# Tracing a minibinder's interface with glycine cleavage system H protein

The starting design was a 63-residue minibinder that laid two helices against a patch of strands and loops on its target, a bacterial glycine cleavage system H protein.

Target sequence: MPELDSYRFTRTHEWVCPQGQGEALVGISDHAQSQLGDVIFLELPTVGAHLKAGDRLGAIESVKAASDLYSPASGEVAEVNPALTATPELVNQDPYQTGWLFRLKLEGDLPAGLMDAAAYDSYAQSDPH

Starting design: MSEDEIDEIRMEILKEMIKELYRRIPSAGGGERKRLKEMIMMLVEMLHAIYERLERRRRRRRR

The predicted pose of the binder on its target:
């Protein structure tokens, strides 16, 4: 498990991790991928799309269910993970590193209500949807 | 071959069909794109239905 000190989490199980230079990666938590099961494909935003924190950005389809995704931060989509079209299972195998979904060029600070990893762990254990 | 094993094979086939159709969407024109999305939705519904019945049989056996 990678060091998650810089990661911040939403109540809908997305994470955002600042990368410096005003950019951040976005993904889903290990808890979320385990609840979804095998990921088959993703609906992700296009490069250049503008997102506000809390916007529905897309969806994940798995063998078990579909789940909507919500943006953890405001910004412009700078890159979508090119590996996920061919290898969506990276989201299951390595959700915090190679399984990232897209990269944002951040607009302002991260939302104040995001959880750190410890708070998220407690939240996810008490709300196992 | 058990019912579980048959359903597992059905799910693998459906997963591969869905992934193949999904790969075609970026290069598809408007009408074909709509047809591909409709086909994917039908296959996803079938996949979820098989998953549900497989899980129900497994829960019964664990009792």
């Amino acid at each position: 498990m990678p060091e998650l000190d810089s990661y911040r989490f939403t109540r809908t199980h997305e994470w955002v991790c600042p990368q410096g230079q005003g950019e951040a990666l976005v993904g889903i938590s290990d808890h979320a991928q385990s609840q979804l099961g095998d990921v088959i494909f993703l609906e992700l935003p296009t490069v250049g799309a503008h997102l506000k924190a809390g916007d529905r950005l897309g969806a994940i389809e798995s063998v078990k269910a579909a789940s909507d995704l919500y943006s953890p931060a405001s910004g412009e989509v700078a890159e979508v993970n090119p590996a996920l079209t061919a290898t969506p299972e990276l989201v299951n195998q390595d959700p915090y590193q190679t399984g990232w979904l897209f990269r944002l060029k951040l607009e302002g600070d991260l939302p104040a209500g995001l959880m750190d990893a410890a708070a998220y762990d407690s939240y996810a254990q008490s709300d196992p949807h | 071959m058990s019912e579980d094993e048959i359903d597992e094979i059905r799910m693998e086939i459906l997963k591969e069909m869905i992934k193949e159709l999904y790969r075609r969407i970026p290069s598809a024109g408007g009408g074909e794109r709509k047809r591909l999305k409709e086909m994917i939705m039908m296959l996803v519904e079938m996949l979820h239905a098989i998953y549900e019945r497989l899980e129900r049989r497994r829960r019964r056996r664990r009792r």

Every structure and outcome here was computed rather than measured, with binding predicted from how a model scored the interface.

On binder helix 1, K15 formed a salt bridge with target D38 and leaned on V63, I18 covered target I40 and F41, and K19 met target P88. Binder Y22 lay against target F41 and hydrogen-bonded to the L42 backbone. On helix 2, the binder's own I40 also met target F41 and V44 rested on target E61, while L47, H48 and Y51 lined the target segment from S62 to A65.

## 1. M39Q, H48F and A49R

The first mutant changed three residues of binder helix 2. M39 and A49 had no regular partners on the target, whereas H48 hydrogen-bonded to the target S62 backbone and lay against K64 and A65. The combination ranked far worse, and the model could not place it reliably. Phenylalanine cannot make histidine's side-chain hydrogen bond, which is a plausible cause, although the other two substitutions may have contributed.

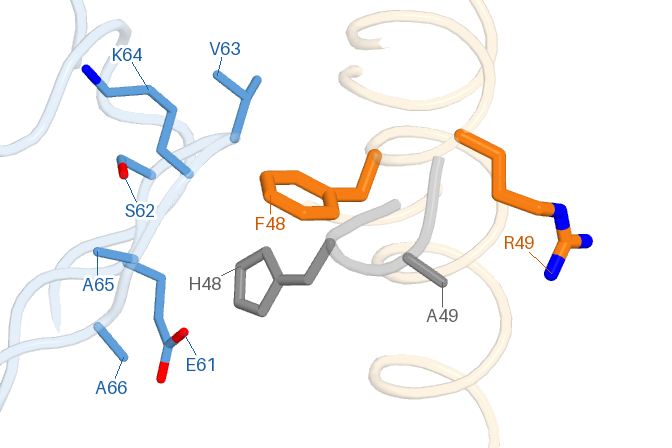
H48F and A49R are shown near target E61 through A66, with old side chains in gray, new ones in orange and target residues in blue. Dashes in these pictures mark polar contacts in a single prediction; only those that persist from model to model count as bonds in the text.

## 2. Y51I

Binder Y51, further along helix 2, rested against K64 in the target loop. Replacing it with isoleucine was predicted to be damaging. No dependable pose emerged, but a short, branched hydrocarbon may have been a poor partner for a lysine on this loop.

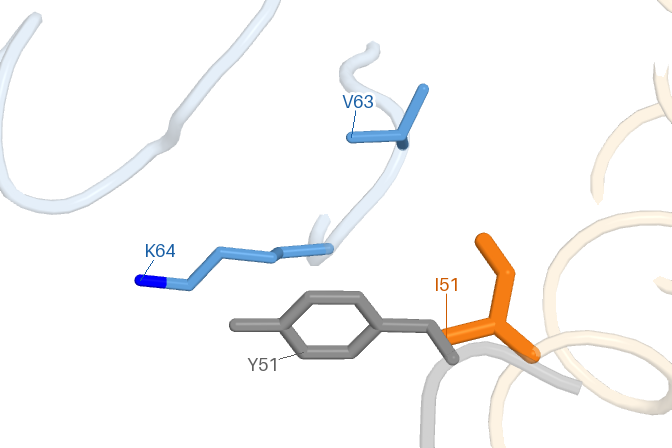
Y51I is shown beside target V63 and K64.

## 3. Y51A

The same tyrosine, in contact with target K64, was next replaced by alanine. This mutant was inferior by the score, and its placement was uncertain. Together with the isoleucine result, that suggested a purely aliphatic side chain lacked the reach or polarity that tyrosine offered here.

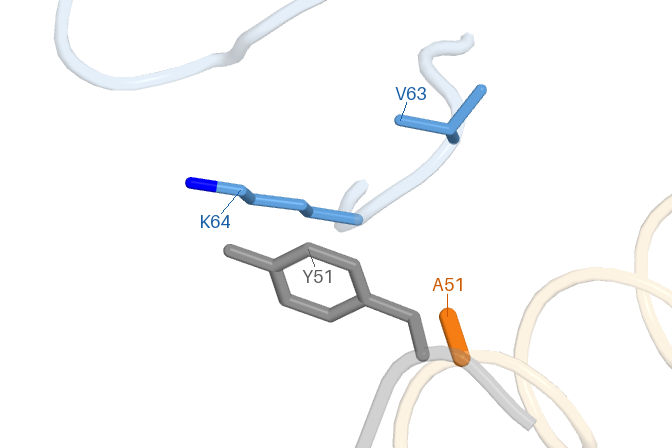
Y51A is shown with target V63 and K64.

## 4. L47F

Binder L47, on helix 2, made a hydrophobic contact with target V63. Phenylalanine in its place was predicted to destabilize the complex. The model settled on no clear arrangement. Since both residues are nonpolar, the difficulty may have been fitting a larger, rigid ring against the loop.

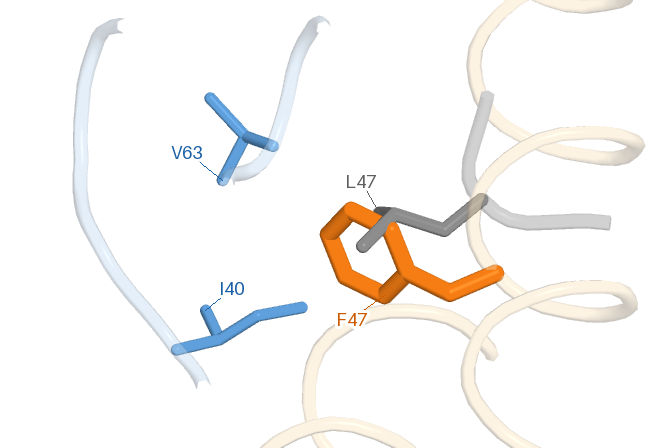
L47F is shown near target I40 and V63.

## 5. R33K

Binder R33, early in helix 2, had no persistent contact with the target. Its exchange for lysine was predicted to be tolerated, with essentially no change in rank. The lysine kept the positive charge and likewise stayed out of the interface. The starting design remained the baseline.

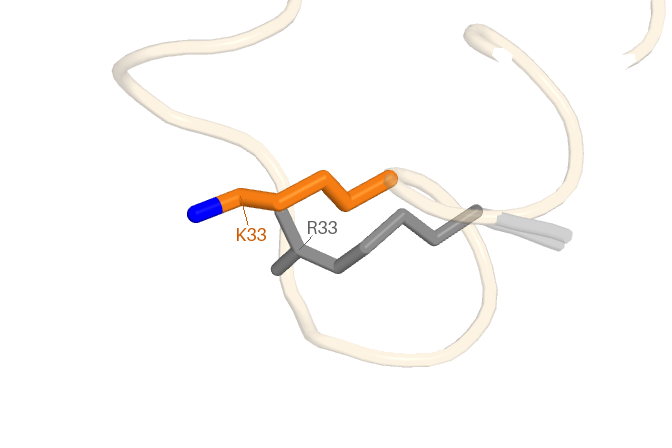
R33K is shown with no target residue close enough to be drawn.

## 6. Y22K

Lysine replaced binder Y22, the helix 1 residue that lay on target F41 and hydrogen-bonded to the L42 backbone. The substitution was predicted to diminish binding, and it left no trustworthy pose. Lysine can donate hydrogen bonds, but it has no flat group to lay against F41, which may be what was missing.

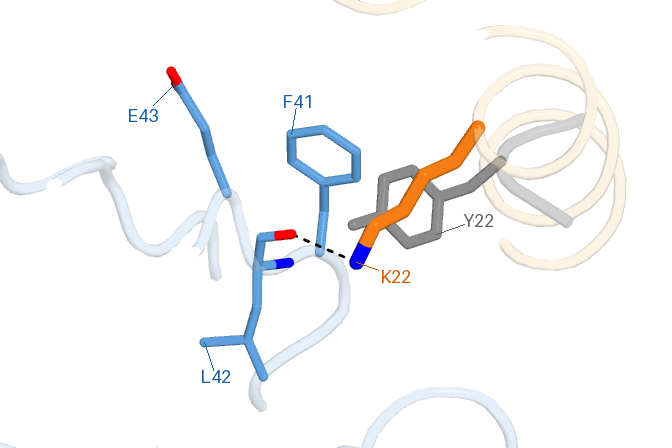
Y22K is shown beside target F41, L42 and E43.

## 7. I25H, H48R and Y51H

This mutant altered both binder helices. I25, on helix 1, had no lasting target contact. On helix 2, H48 engaged the target S62 backbone, K64 and A65, and Y51 leaned on target K64. The set was predicted to be advantageous and became the baseline.

Binder R48 formed a salt bridge with target E61, hydrogen-bonded to the S62 and A65 backbones, and ran along V63, K64 and A65. H51 now met target V63, while H25 stayed clear. Elsewhere, binder K37 gained a salt bridge with target E43, M41 reached target E61, and Y22 settled against target L42. Binder K15 lost target V63, and I18 lost target F41.

Arginine seemed well suited to an acidic side chain next to accessible backbone carbonyls, since it offers both charge and hydrogen-bond donors. H48R was never tried alone, however, so the gain belonged to the three substitutions together.

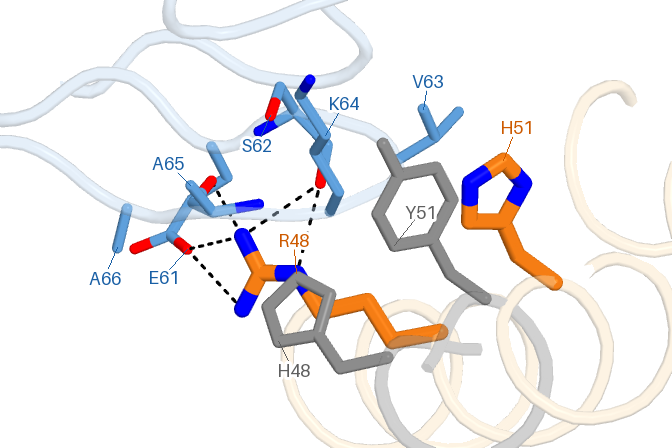
H48R and Y51H are shown along target E61 through A66.

## 8. I18Y

In the new baseline, binder I18 on helix 1 only grazed target I40. Tyrosine at this position was predicted to be severely damaging, and the binder could no longer be positioned with confidence. A light contact evidently did not imply spare room. The ring may have crowded the interface, or brought a hydroxyl into nonpolar surroundings.

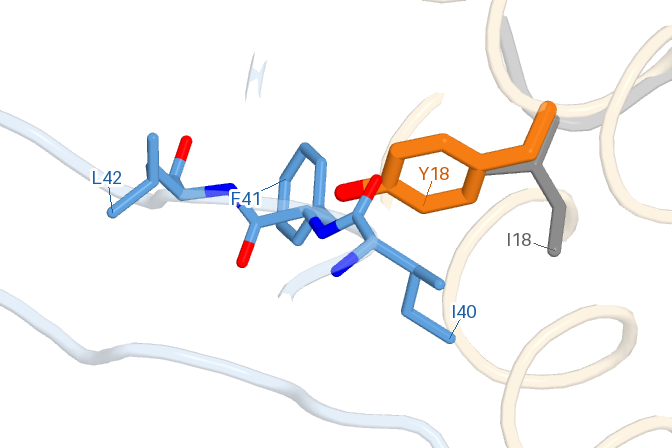
I18Y is shown laid onto the earlier design's pose, near target I40, F41 and L42.

## 9. H51N

Binder H51, which sat against target V63, was changed to asparagine. The mutant ranked about level with the baseline and was not carried forward. N51 kept only a faint contact with target V63, so a ring appeared dispensable in this background. The contrast with isoleucine and alanine might reflect a preference for polarity, though those were tested before R48 was present.

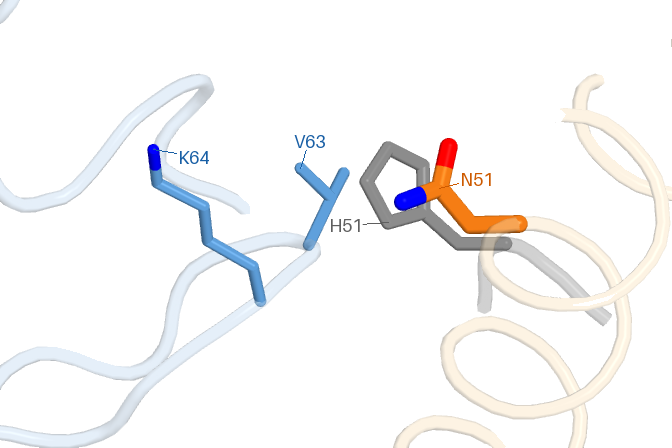
H51N is shown next to target V63 and K64.

## 10. I40Y

The binder's I40, on helix 2, was nestled against target F41. Substituting tyrosine was predicted to destabilize the complex greatly, and no reliable docking resulted. Aromatic pairs can be favorable, but F41 already had binder Y22 against it, and another large ring probably did not fit where the compact isoleucine had.

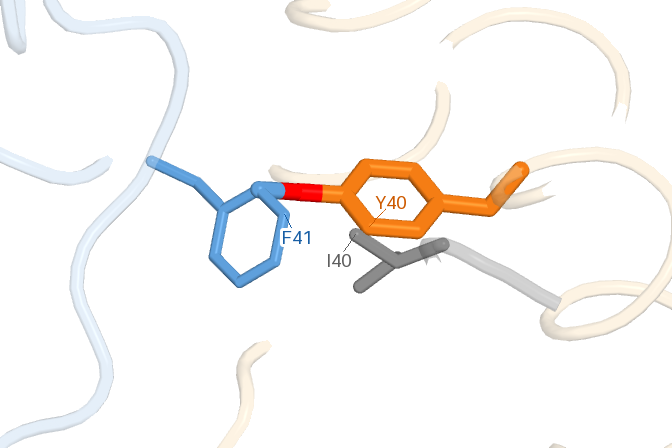
Binder I40Y is shown with target F41.

## 11. Y22R

Arginine was tried in place of binder Y22, which by now touched target F41, L42 and T85 and hydrogen-bonded to the L42 backbone. The mutant was far superior by the score and became the baseline.

R22 hydrogen-bonded to the backbones of target I40, T85 and A86 while lying against F41 and P88. It thus tied a target strand to the neighboring helical segment. The flat guanidinium group probably preserved some ring-like packing while donating hydrogen bonds in several directions. The gain came despite the loss of a salt bridge between binder K19 and target E89, and of the contact between binder L47 and target V63.

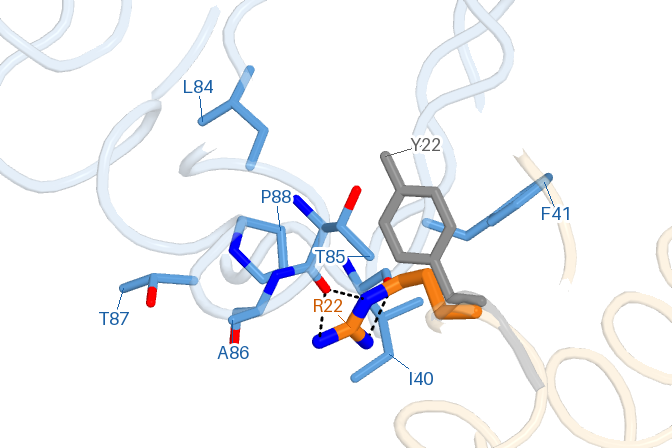
Y22R is shown among target I40, F41 and L84 through P88.

## 12. R22K

Binder R22, with its backbone hydrogen bonds to target I40, T85 and A86 and its packing against F41 and P88, was exchanged for lysine. This was predicted to diminish binding sharply.

K22 touched target F41 and T85 but made none of those hydrogen bonds. Binder K19 picked up the target A86 backbone and L47 regained target V63, while H51 lost target K64. Because the charge was unchanged, arginine's advantage most likely lay in its shape and its spread of donors.

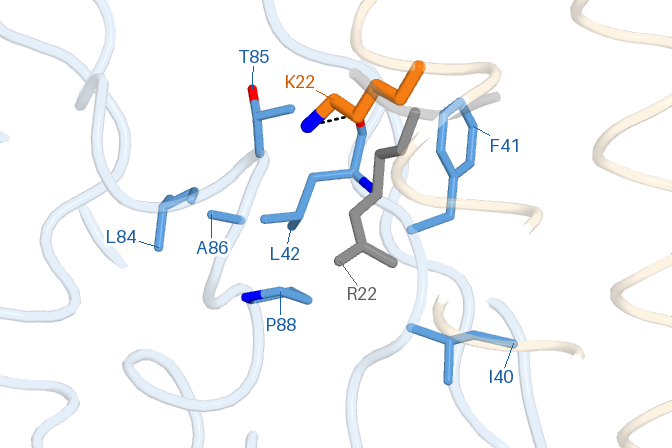
R22K is shown near target I40, F41, T85, A86 and P88.

## 13. I6R

Binder I6, near the start of helix 1 and outside the interface, was replaced by arginine. The substitution was predicted to be neutral, and the baseline kept its isoleucine. R6 found no regular partner on the target, suggesting that extra positive charge did little without something to engage.

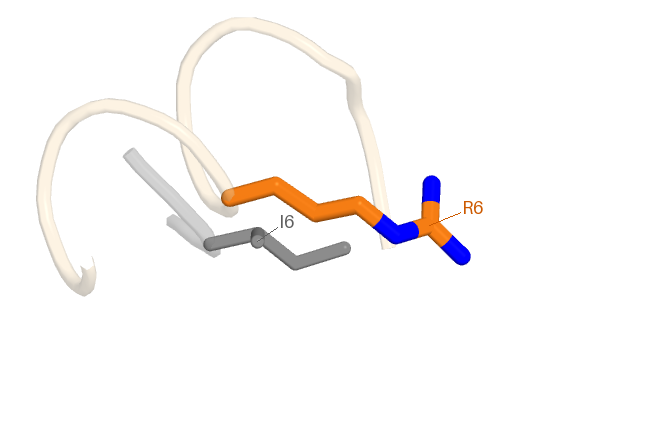
I6R is shown without target residues, as none lies near enough to be drawn.

## 14. R22L, H25F and H51Q

Three binder positions changed together. R22 linked the target I40, T85 and A86 backbones, H25 brushed target F41, and H51 rested on target V63 and K64. The mutant ranked far below the baseline and gave no credible pose. Leucine's side chain cannot donate hydrogen bonds, so the loss of R22 was the likeliest cause, but the effects of H25F and H51Q could not be separated from it.

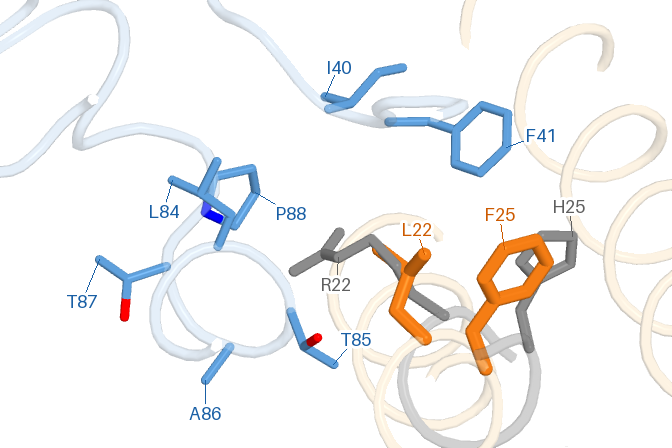
R22L and H25F are shown near target I40, F41 and L84 through P88.

## 15. R22T, M41N and L47F

This mutant combined one substitution on binder helix 1 with two on helix 2. R22 spanned the site between target I40 and A86, M41 lay on target E61, and L47 now met target I40. The combination was predicted to be strongly damaging.

T22 touched target F41 and T85 without arginine's hydrogen bonds, N41 scarcely reached target E61, and F47 contacted target I40 and V63. Binder I18 regained target F41, and K19 both touched target A86 and hydrogen-bonded to its backbone, while H51 lost target K64. The added contacts apparently could not compensate. Both losing R22 and introducing F47 had been unfavorable in single mutants, so more than one substitution may have been responsible.

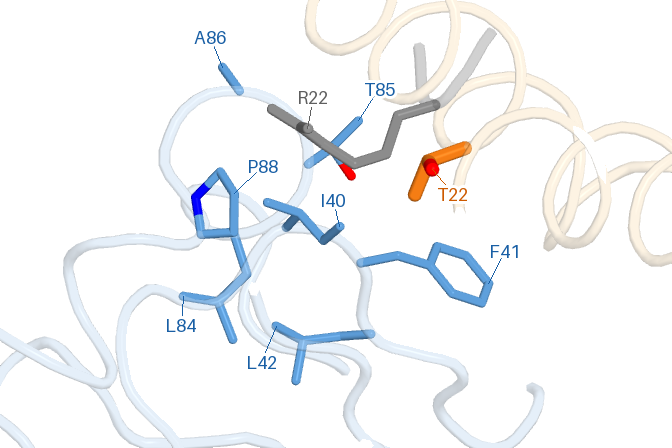
R22T is shown beside target I40, F41, T85, A86 and P88.

## 16. P26A

Binder P26, at the end of helix 1, made only glancing contact with target T85. Alanine there was predicted to boost binding greatly, and the substitution was kept. A26 touched T85 just as lightly, so the contacts did not explain the gain. One possibility is that alanine, with the backbone NH that proline lacks, steadied the helical turn carrying binder R22 and H25.

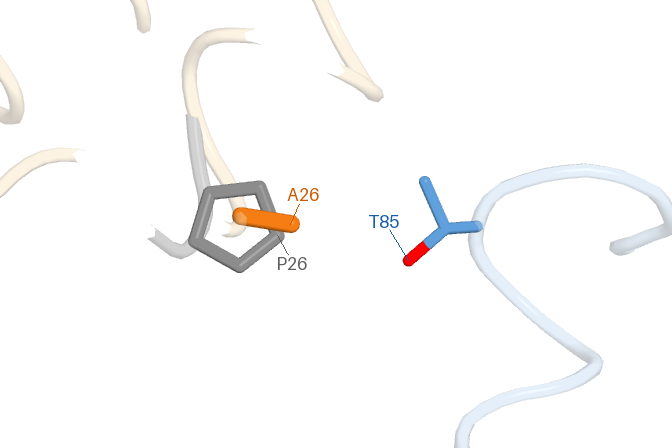
P26A is shown next to target T85.

## The final design and what the target wants

The best design overall carried Y22R, I25H, P26A, H48R and Y51H. It ranked far better than the start, and its interface was predicted with confidence.

Final design: MSEDEIDEIRMEILKEMIKELRRRHASAGGGERKRLKEMIMMLVEMLRAIHERLERRRRRRRR

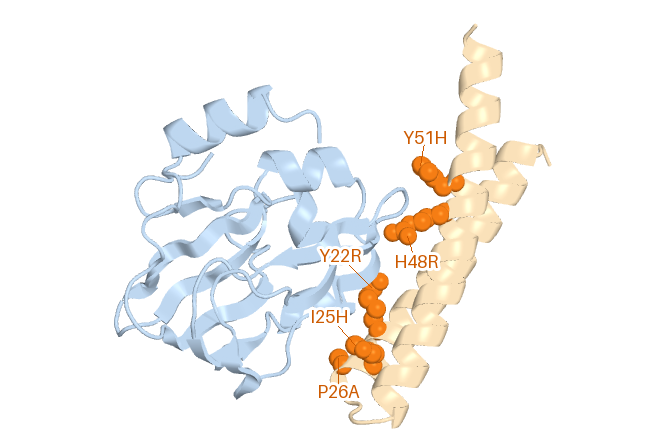
The whole final complex is shown with the target in pale blue, the binder in pale orange and the side chains that differ from the start as orange spheres.

The predictions favored a hydrophobic center flanked by arginines that reached the target's backbone. In the final model, binder R22 hydrogen-bonded to target I40 and T85 and lay against F41 and P88. It was the clearest side-chain preference, with both tyrosine and lysine ranking far below it. Binder R48 paired with target E61 and hydrogen-bonded to the S62 and A65 backbones, although its benefit was seen only alongside H25 and H51.

In the center, the favored designs kept aliphatic side chains: binder I18, V44 and L47 against target I40, and binder I40 against target F41. Around them, binder H25 and K37 also met target F41, K37 formed a salt bridge with target E43, and M41 lay along target E61. Position 51, by target V63 and K64, accepted histidine or asparagine, and position 26 strongly favored alanine over proline.

The predictions argued against tyrosine at binder positions 18 and 40, phenylalanine at 47, and, at least in the starting background, isoleucine or alanine at 51. They also disfavored every mutant that gave up R22, even when the charge was kept. The substitutions at positions 6 and 33, away from the interface, made no appreciable difference.